# Shaping a nanobody against an AbiEi antitoxin domain

An arginine stands on a helix at this site, one turn from a lysine, forming a positive patch near a stretch of mostly nonpolar side chains. The target is an AbiEi antitoxin C-terminal domain-containing protein from Bacteroidota, and the binder is a nanobody. Every structure and outcome here is a prediction, with no binding measurement behind it.

Target sequence: MRMNEQTLRQQILSSENDTIFFRNDFPQYHPESVGRILTDLTEKGELVRISSGIYVKPRMSRFGPIMPSIEHIVKAISIRDKAQILPSGETALNALGLSTQVPMSYSFLTTGSARKLAIGKRQVTLKRGVPRNFAYKTQLIALIVQALRCLGEPNVSPKELEQIQRLVIKESDRQALICDVQIMPGWMKKIIKPMIK

Starting nanobody: EVQLQASGGGLVQAGGSLRLSCAASGSIHRILQMAWYRQSPGKERELVAKSLFGLTTYADSVKGRFTISNDAAKNTVDLQMNSLKPEDTAVYYCNADVGVTRGSGMVYADVWGQGTQVTVSS

A model of the two together, with the target as the first chain:
Amino acid sequence: MRMNEQTLRQQILSSENDTIFFRNDFPQYHPESVGRILTDLTEKGELVRISSGIYVKPRMSRFGPIMPSIEHIVKAISIRDKAQILPSGETALNALGLSTQVPMSYSFLTTGSARKLAIGKRQVTLKRGVPRNFAYKTQLIALIVQALRCLGEPNVSPKELEQIQRLVIKESDRQALICDVQIMPGWMKKIIKPMIK
Amino acid sequence: EVQLQASGGGLVQAGGSLRLSCAASGSIHRILQMAWYRQSPGKERELVAKSLFGLTTYADSVKGRFTISNDAAKNTVDLQMNSLKPEDTAVYYCNADVGVTRGSGMVYADVWGQGTQVTVSS
């Protein structure tokens, strides 16, 4: 029992900074031992709990722990979940440069488990998406669909269209763009189709 | 004024590795997208890898061999190139879509770095 707990502590402490740990990543150890060790390391400041059963090993600075970026954490979770992720809502607007505000709340669609994360004062929500959200060949069109959905058809401004057009023109995979436009919602297709020709 | 500086190119044997680095400098409010392109003699410039809000895209010809990564603290984006082949020989260019503050608003600009030569010998 004591030897098993020391081994688990060393495994966690020897891990690279920015590593994400799930409580269920340690099936070779007793569940109550895993819980005690994760709680103890969190209380000692070696880990940060960001959700039920999810912990981060932060980088340490002279001013305390430095958390990895939201993008890093969400990417690590998506890999662990064997899931695709996609910014949604105002996060998608920010990702395309359609919003300049620094968000305190982030939203993503996932093909995996829905989750809520707390990373300092910022909130991150992973919501289950539908298959259509993940059917696009380009990440650009997938993001544009989320951004346009957030804005709503009557509210899309000329300035927002100019920025979207700049990004569409830069997309090098023209065949993927053509395919992706065909499966966009109808009103979005009307907006984007002229940009790819 | 925003500038991109690419470095890390050189001559390498097939199967070898190189790491390219692109550093951004100037009055930068944010970087929206960073990318690496390459151009072989007699061919058009092609995308190699890009990162848009951390979402990465790779050309099929380099997928699994190249990795794009960024360091927000240093305003750099790197391209780790492994298992290099003679057909990877090209001038590599970094590119960024950069937001700068102009008066009371923000303007996005498409900025290109100078090329860096990568030569892979068989």
């Amino acid at each position: 029992m004591r030897m098993n707990e020391q081994t688990l502590r060393q495994q966690i402490l020897s891990s690279e900074n920015d590593t994400i740990f799930f409580r269920n990543d340690f099936p070779q150890y007793h569940p109550e031992s895993v819980g005690r060790i994760l709680t103890d390391l969190t209380e000692k400041g070696e880990l940060v709990r960001i959700s039920s059963g999810i912990y981060v090993k932060p980088r340490m600075s002279r001013f305390g722990p430095i958390m990895p970026s939201i993008e890093h954490i969400v990417k690590a979770i998506s890999i662990r979940d064997k899931a695709q992720i996609l910014p949604s809502g105002e996060t998608a607007l920010n990702a395309l440069g359609l919003s300049t505000q620094v968000p305190m709340s982030y939203s993503f669609l996932t093909t995996g488990s829905a989750r809520k994360l707390a990373i300092g004062k910022r909130q991150v929500t992973l919501k289950r998406g539908v298959p259509r959200n993940f059917a696009y060949k380009t990440q650009l069109i997938a993001l544009i669909v989320q951004a346009l959905r957030c804005l709503g058809e009557p509210n899309v401004s000329p300035k927002e269209l100019e920025q979207i057009q700049r990004l569409v023109i830069k997309e090098s995979d023209r065949q993927a763009l053509i395919c992706d436009v065909q499966i966009m919602p109808g009103w979005m297709k009307k907006i984007i189709k002229p940009m790819i020709k | 004024e925003v500038q991109l500086q690419a470095s890390g190119g050189g001559l390498v044997q097939a199967g070898g590795s190189l790491r390219l680095s692109c550093a951004a400098s100037g009055s930068i409010h944010r970087i929206l997208q960073m990318a690496w392109y390459r151009q072989s003699p007699g061919k058009e410039r092609e995308l190699v890898a890009k990162s848009l809000f951390g979402l990465t895209t790779y050309a099929d010809s380099v997928k699994g061999r190249f990795t794009i990564s960024n360091d927000a603290a240093k305003n750099t984006v790197d391209l780790q190139m492994n298992s290099l082949k003679p057909e990877d020989t090209a001038v590599y260019y970094c590119n960024a879509d950069v937001g700068v503050t102009r008066g009371s608003g923000m303007v996005y600009a498409d900025v290109w770095g100078q090329g860096t030569q990568v030569t892979v010998s068989s």

Numbering is sequential along each chain, not by an antibody scheme. At the start, the binder's CDR1 loop lies along target Asn94, Leu96 and Gly97. CDR2 covers the nonpolar stretch around target Pro87 and Leu143, while CDR3 meets the positive patch, Arg166 and Lys170. Each step makes replacements in the template, the best design so far, and is compared with it.

Step 1. Changing phenylalanine 53 to tyrosine and leucine 55 to phenylalanine, both in CDR2, leaves the ranking about level. Tyr53 keeps the old ring's neighbours, including target Glu71, Pro87 and Phe108. Phe55 gives up target Leu143 and reaches Ile85 and Phe108. Elsewhere, binder Tyr108 gains contact with target Gln163, and binder Thr56 loses its backbone hydrogen bond to target Gln139. Gains and losses may cancel, and the template stays.

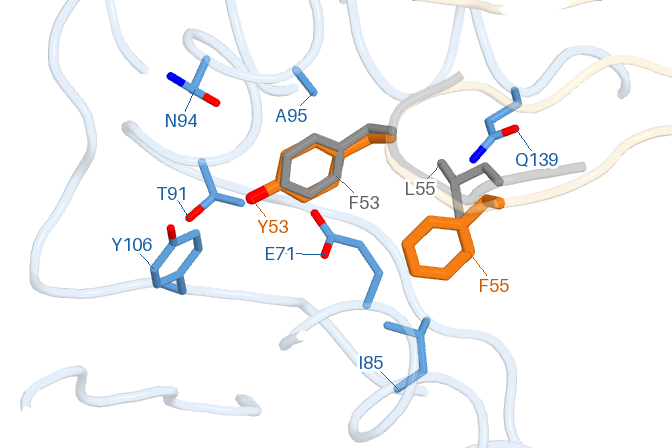
Phenylalanine 53 to tyrosine and leucine 55 to phenylalanine near target Glu71, Ile85 and Gln139, with old side chains gray, new ones orange and target residues blue. Only one of the repeated predictions is pictured each time, with dashes for its possible hydrogen bonds; some don't hold up in repeat predictions, and the text doesn't count them.

Step 2. With leucine 55 to asparagine in CDR2 and aspartate 110 to tyrosine in CDR3, predicted affinity falls sharply. Leu55 rests against target Pro87, Gln139 and Leu143, and Asp110 forms a salt bridge with target Lys170. The variant cannot be placed reliably. Losing either nonpolar cover or the charge pair could be responsible, and neither replacement is kept.

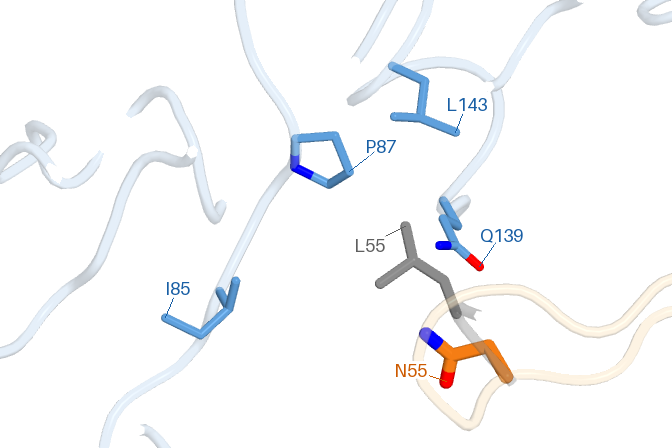
Leucine 55 to asparagine, beside target Pro87, Gln139 and Leu143.

Step 3. Threonine 57 to glutamate, in CDR2, is predicted to strengthen binding. Threonine only grazes target Gln139, whereas glutamate lies along it and hydrogen-bonds to its backbone. The longer reach seems to outweigh both the nearby like charge of target Glu171 and the loss of binder Thr56's backbone bond to Gln139. Glu57 joins the template.

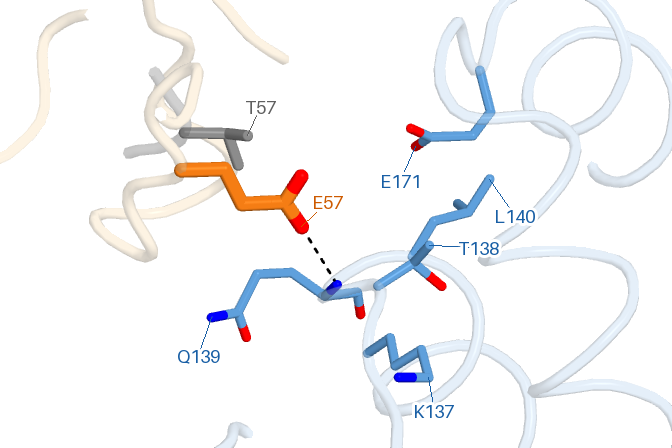
Threonine 57 to glutamate, with target Thr138, Gln139 and Glu171.

Step 4. Leucine 52 to isoleucine and phenylalanine 53 to serine, together in CDR2, give a better predicted binder. Ile52 keeps the contact with target Leu143. Serine surrenders the ring's broad footprint and just brushes target Glu71 and Ala95, while binder Met106 leaves target Thr100. These contacts do not explain the gain, and neither replacement can be credited alone. Both carry forward.

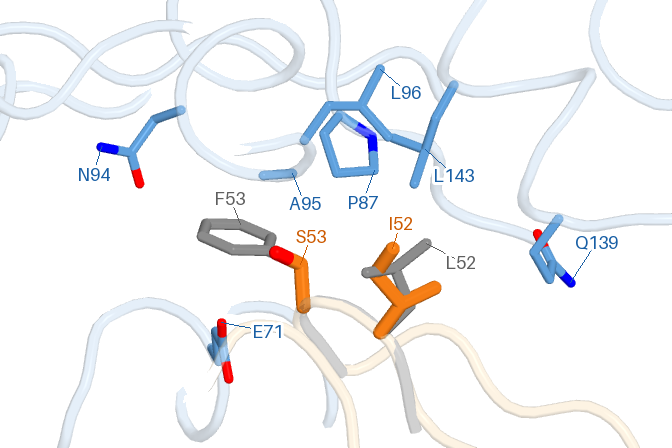
Leucine 52 to isoleucine and phenylalanine 53 to serine, among target Glu71, Pro87, Ala95 and Leu143.

Step 5. Arginine 30 to asparagine in CDR1, paired with tyrosine 108 to asparagine in CDR3, ranks far worse. Arg30 hydrogen-bonds to the backbone and side chain of target Asn94, but Asn30 holds no lasting contact. Binder Tyr108 spans target Gly97, Gln163 and Arg166, whereas Asn108 keeps only Gln163, adding a hydrogen bond there. Both side chains may be too short, and new contacts from binder Leu55 and Met106 do not compensate. The template is unchanged.

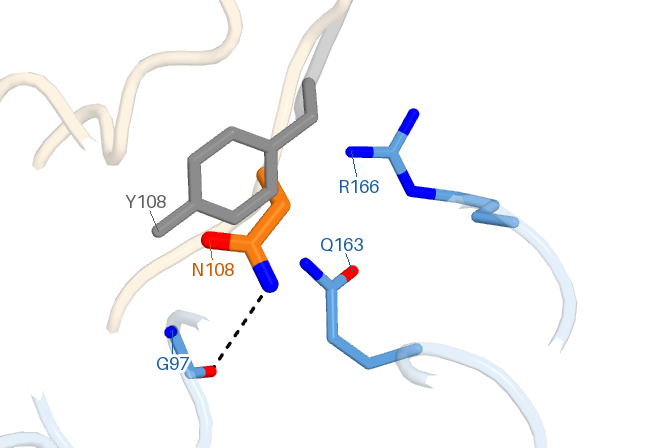
Tyrosine 108 to asparagine, near target Gly97, Gln163 and Arg166.

Step 6. Aspartate 97 to histidine, in CDR3, is predicted to weaken binding greatly. Aspartate forms a salt bridge with target Arg166, which a bulkier, mostly neutral histidine cannot reproduce. The variant's position on the target is uncertain, so the lost charge pair is a likely cause rather than a demonstrated one. Asp97 stays.

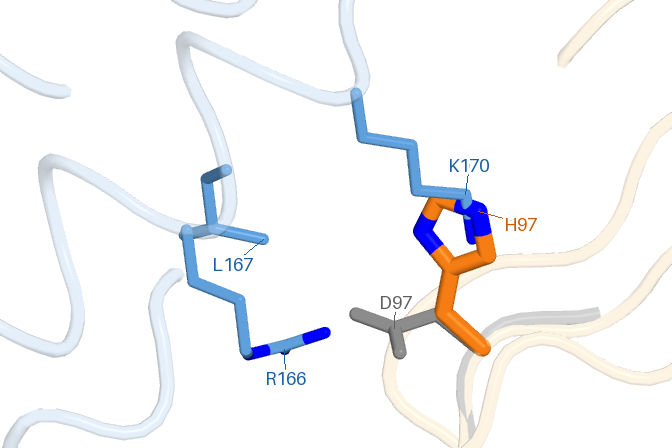
Aspartate 97 to histidine, laid onto the template's pose beside target Arg166, Leu167 and Lys170.

Step 7. Tyrosine 108 to methionine, in CDR3, makes a poorer predicted binder. Methionine still touches target Arg166 but lets go of Gly97 and Gln163. A broad, rigid ring probably bridges this loop and helix better than a slender, flexible chain, which also fits the smaller footprint of asparagine in step 5. The template keeps its tyrosine.

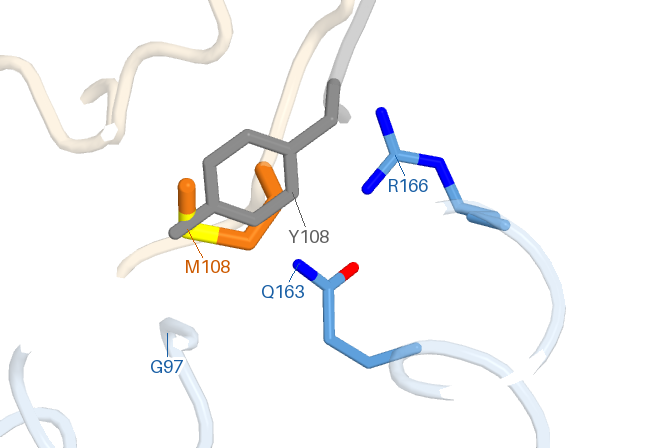
Tyrosine 108 to methionine, with target Gly97, Gln163 and Arg166.

Step 8. Predicted affinity falls steeply with leucine 32 to phenylalanine in CDR1. Leucine sits against target Leu96 and Gly97, but the ring retains only Gly97. Binder Tyr108 gains a hydrogen bond to the Gly97 backbone, while binder Asp110 loses its close packing with target Lys170. The larger side chain may fit poorly and shift its neighbours, and Leu32 remains.

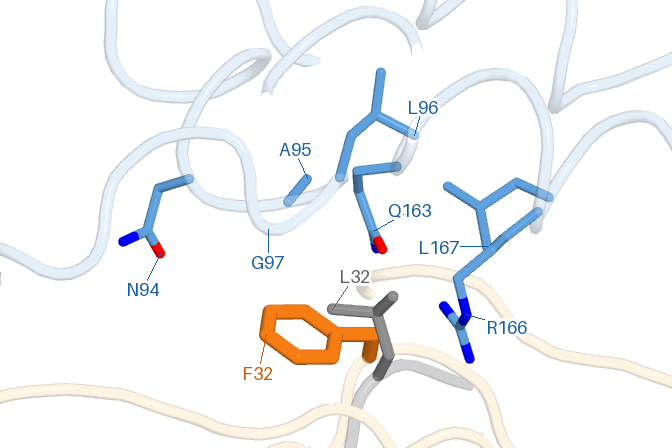
Leucine 32 to phenylalanine, near target Ala95, Leu96 and Gly97.

Step 9. Asparagine 95 to alanine, at the base of CDR3, ranks much worse. Asn95 only skims target Lys170 in this template, although it hydrogen-bonds to that lysine in the starting design. No dependable binding arrangement emerges for the variant. So light a contact hardly explains the drop, and the amide may also support the binder's own loop. Asn95 is retained.

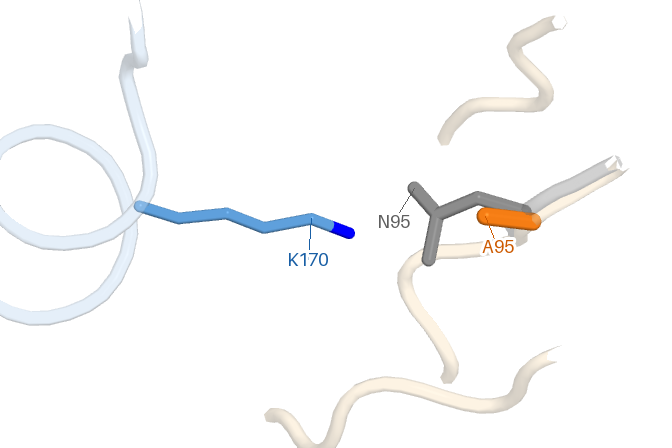
Asparagine 95 to alanine, laid onto the template's pose next to target Lys170.

Step 10. Arginine 30 to isoleucine in CDR1 and serine 53 to threonine in CDR2 yield a much poorer predicted binder. Isoleucine cannot make arginine's hydrogen bonds to target Asn94, and threonine adds a methyl group where serine lightly meets target Glu71 and Ala95. The variant has no trustworthy placement. As in step 5, suspicion falls on losing Arg30, but neither step isolates it. Both replacements are dropped.

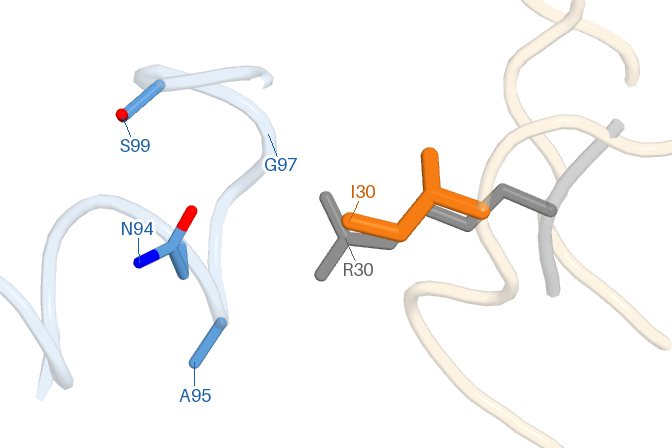
Arginine 30 to isoleucine, beside target Asn94, Ala95 and Gly97.

Step 11. For isoleucine 52 to tyrosine, in CDR2, predicted affinity falls a long way. Isoleucine nestles against target Leu143, as leucine does in the starting design. With tyrosine, the complex is not modelled with confidence. A large ring with a polar tip plausibly crowds a space suited to aliphatic side chains, and Ile52 stays.

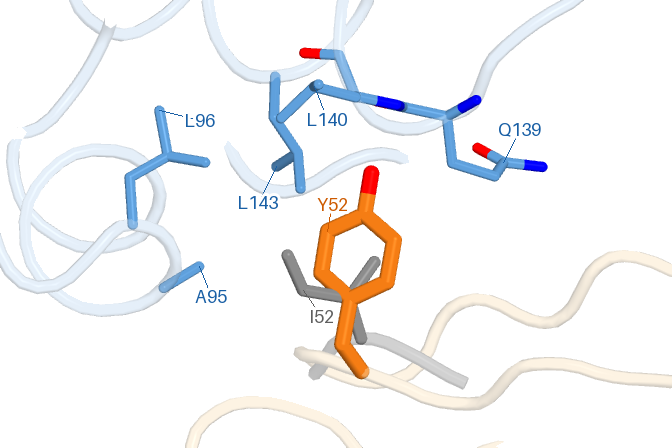
Isoleucine 52 to tyrosine, laid onto the template's pose near target Leu96, Gln139 and Leu143.

Step 12. Leucine 55 to isoleucine, in CDR2, ranks worse. The side chain keeps target Pro87 and Gln139 but trades Leu143 for Ile85. Phenylalanine makes a similar trade in step 1 with no net penalty, though it also reaches target Phe108 and has a partner replacement. Isoleucine's branching close to the backbone may therefore matter as well as the lost contact. The template keeps Leu55.

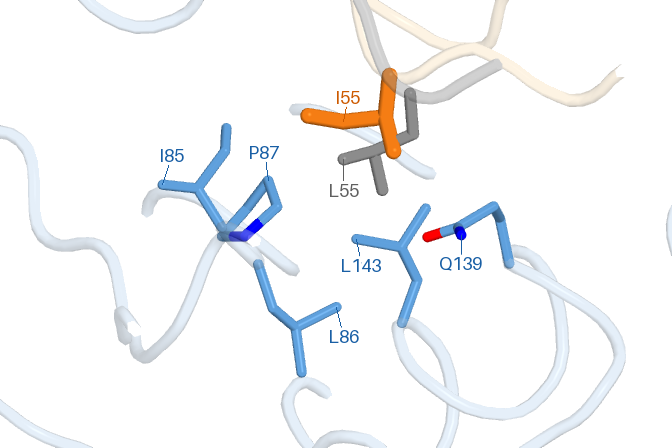
Leucine 55 to isoleucine, among target Ile85, Pro87, Gln139 and Leu143.

Step 13. Predicted affinity rises with glycine 54 to valine in CDR2. Glycine has only a faint contact with target Glu71, while valine settles against Glu71, Lys75, Ile85, Pro87 and Phe108. It probably helps by covering open nonpolar surface, some of which binder Phe53 occupies before step 4. Val54 enters the template.

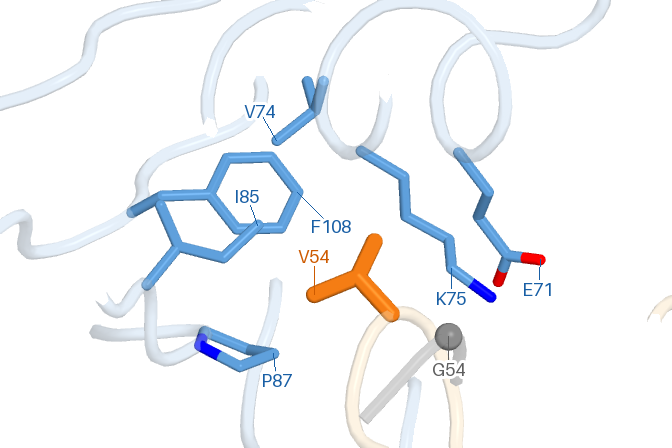
Glycine 54 to valine, with target Glu71, Lys75, Ile85, Pro87 and Phe108.

Step 14. Threonine 56 to arginine in CDR2, with aspartate 97 to valine in CDR3, is predicted to weaken binding severely. In this template, Thr56 again makes its backbone hydrogen bond to target Gln139, and Asp97 pairs with target Arg166. The variant docks differently, and neither new residue finds a stable partner. Losing the salt bridge would fit step 6, though the added arginine may contribute. Neither replacement is adopted.

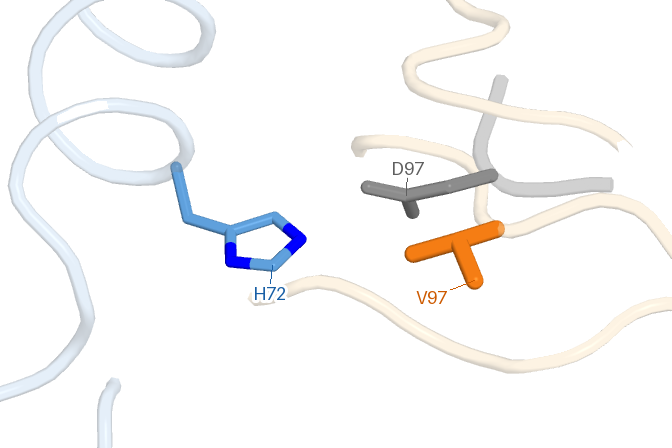
Aspartate 97 to valine, with the template binder laid onto the new pose and target His72 drawn.

Step 15. Combining threonine 56 to leucine in CDR2 with aspartate 97 to asparagine in CDR3 ranks far worse. Where the variant sits is unclear, so the fate of position 56's backbone bond to target Gln139 is unknown. Asparagine has nearly aspartate's shape but lacks its charge, suggesting that target Arg166 needs an acidic partner. Leu56 could share the blame, and the template stands.

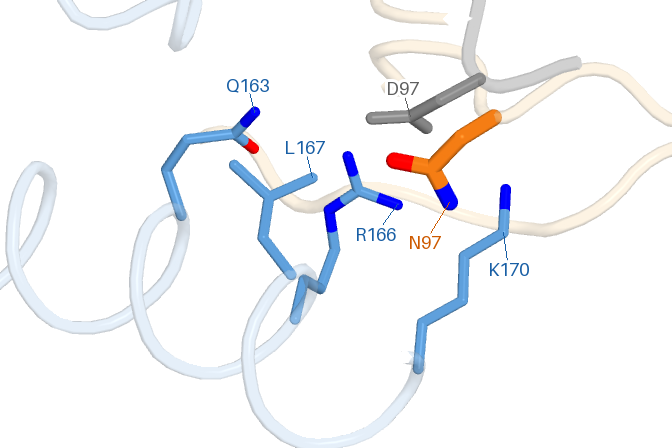
Aspartate 97 to asparagine, laid onto the template's pose near target Gln163, Arg166 and Lys170.

The best design overall comes from step 13 and carries Ile52, Ser53, Val54 and Glu57, all in CDR2. It ranks far better than the start, and its interface is predicted with confidence.

Final nanobody: EVQLQASGGGLVQAGGSLRLSCAASGSIHRILQMAWYRQSPGKERELVAKSISVLTEYADSVKGRFTISNDAAKNTVDLQMNSLKPEDTAVYYCNADVGVTRGSGMVYADVWGQGTQVTVSS

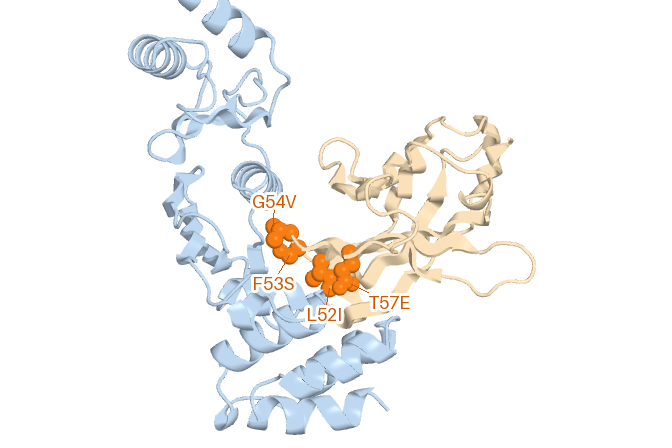
The whole final complex, with the target pale blue, the binder pale orange and side chains that differ from the start as orange spheres.

At the target's positive patch, the predictions favor acids: binder Asp97 facing Arg166 and binder Asp110 facing Lys170, with Asn95 hydrogen-bonding to that lysine. The case for Asp110 is less direct, since it is never replaced alone. Binder Lys50 also pairs with target Glu171, but goes untested.

Across target Ile85, Pro87, Phe108 and Leu143, they favor compact aliphatic side chains, namely binder Ile52, Val54 and Leu55, alongside a small Ser53. Binder Glu57 supplies a hydrogen bond to the backbone of target Gln139. Around the target's Gly97 loop, they favor leucine at binder position 32, a tyrosine ring at 108 and probably the long, polar Arg30 reaching target Asn94.

They argue against removing the charge at binder position 97, trimming Asn95 or Tyr108, putting isoleucine at 55, or fitting aromatic rings into 32 or 52.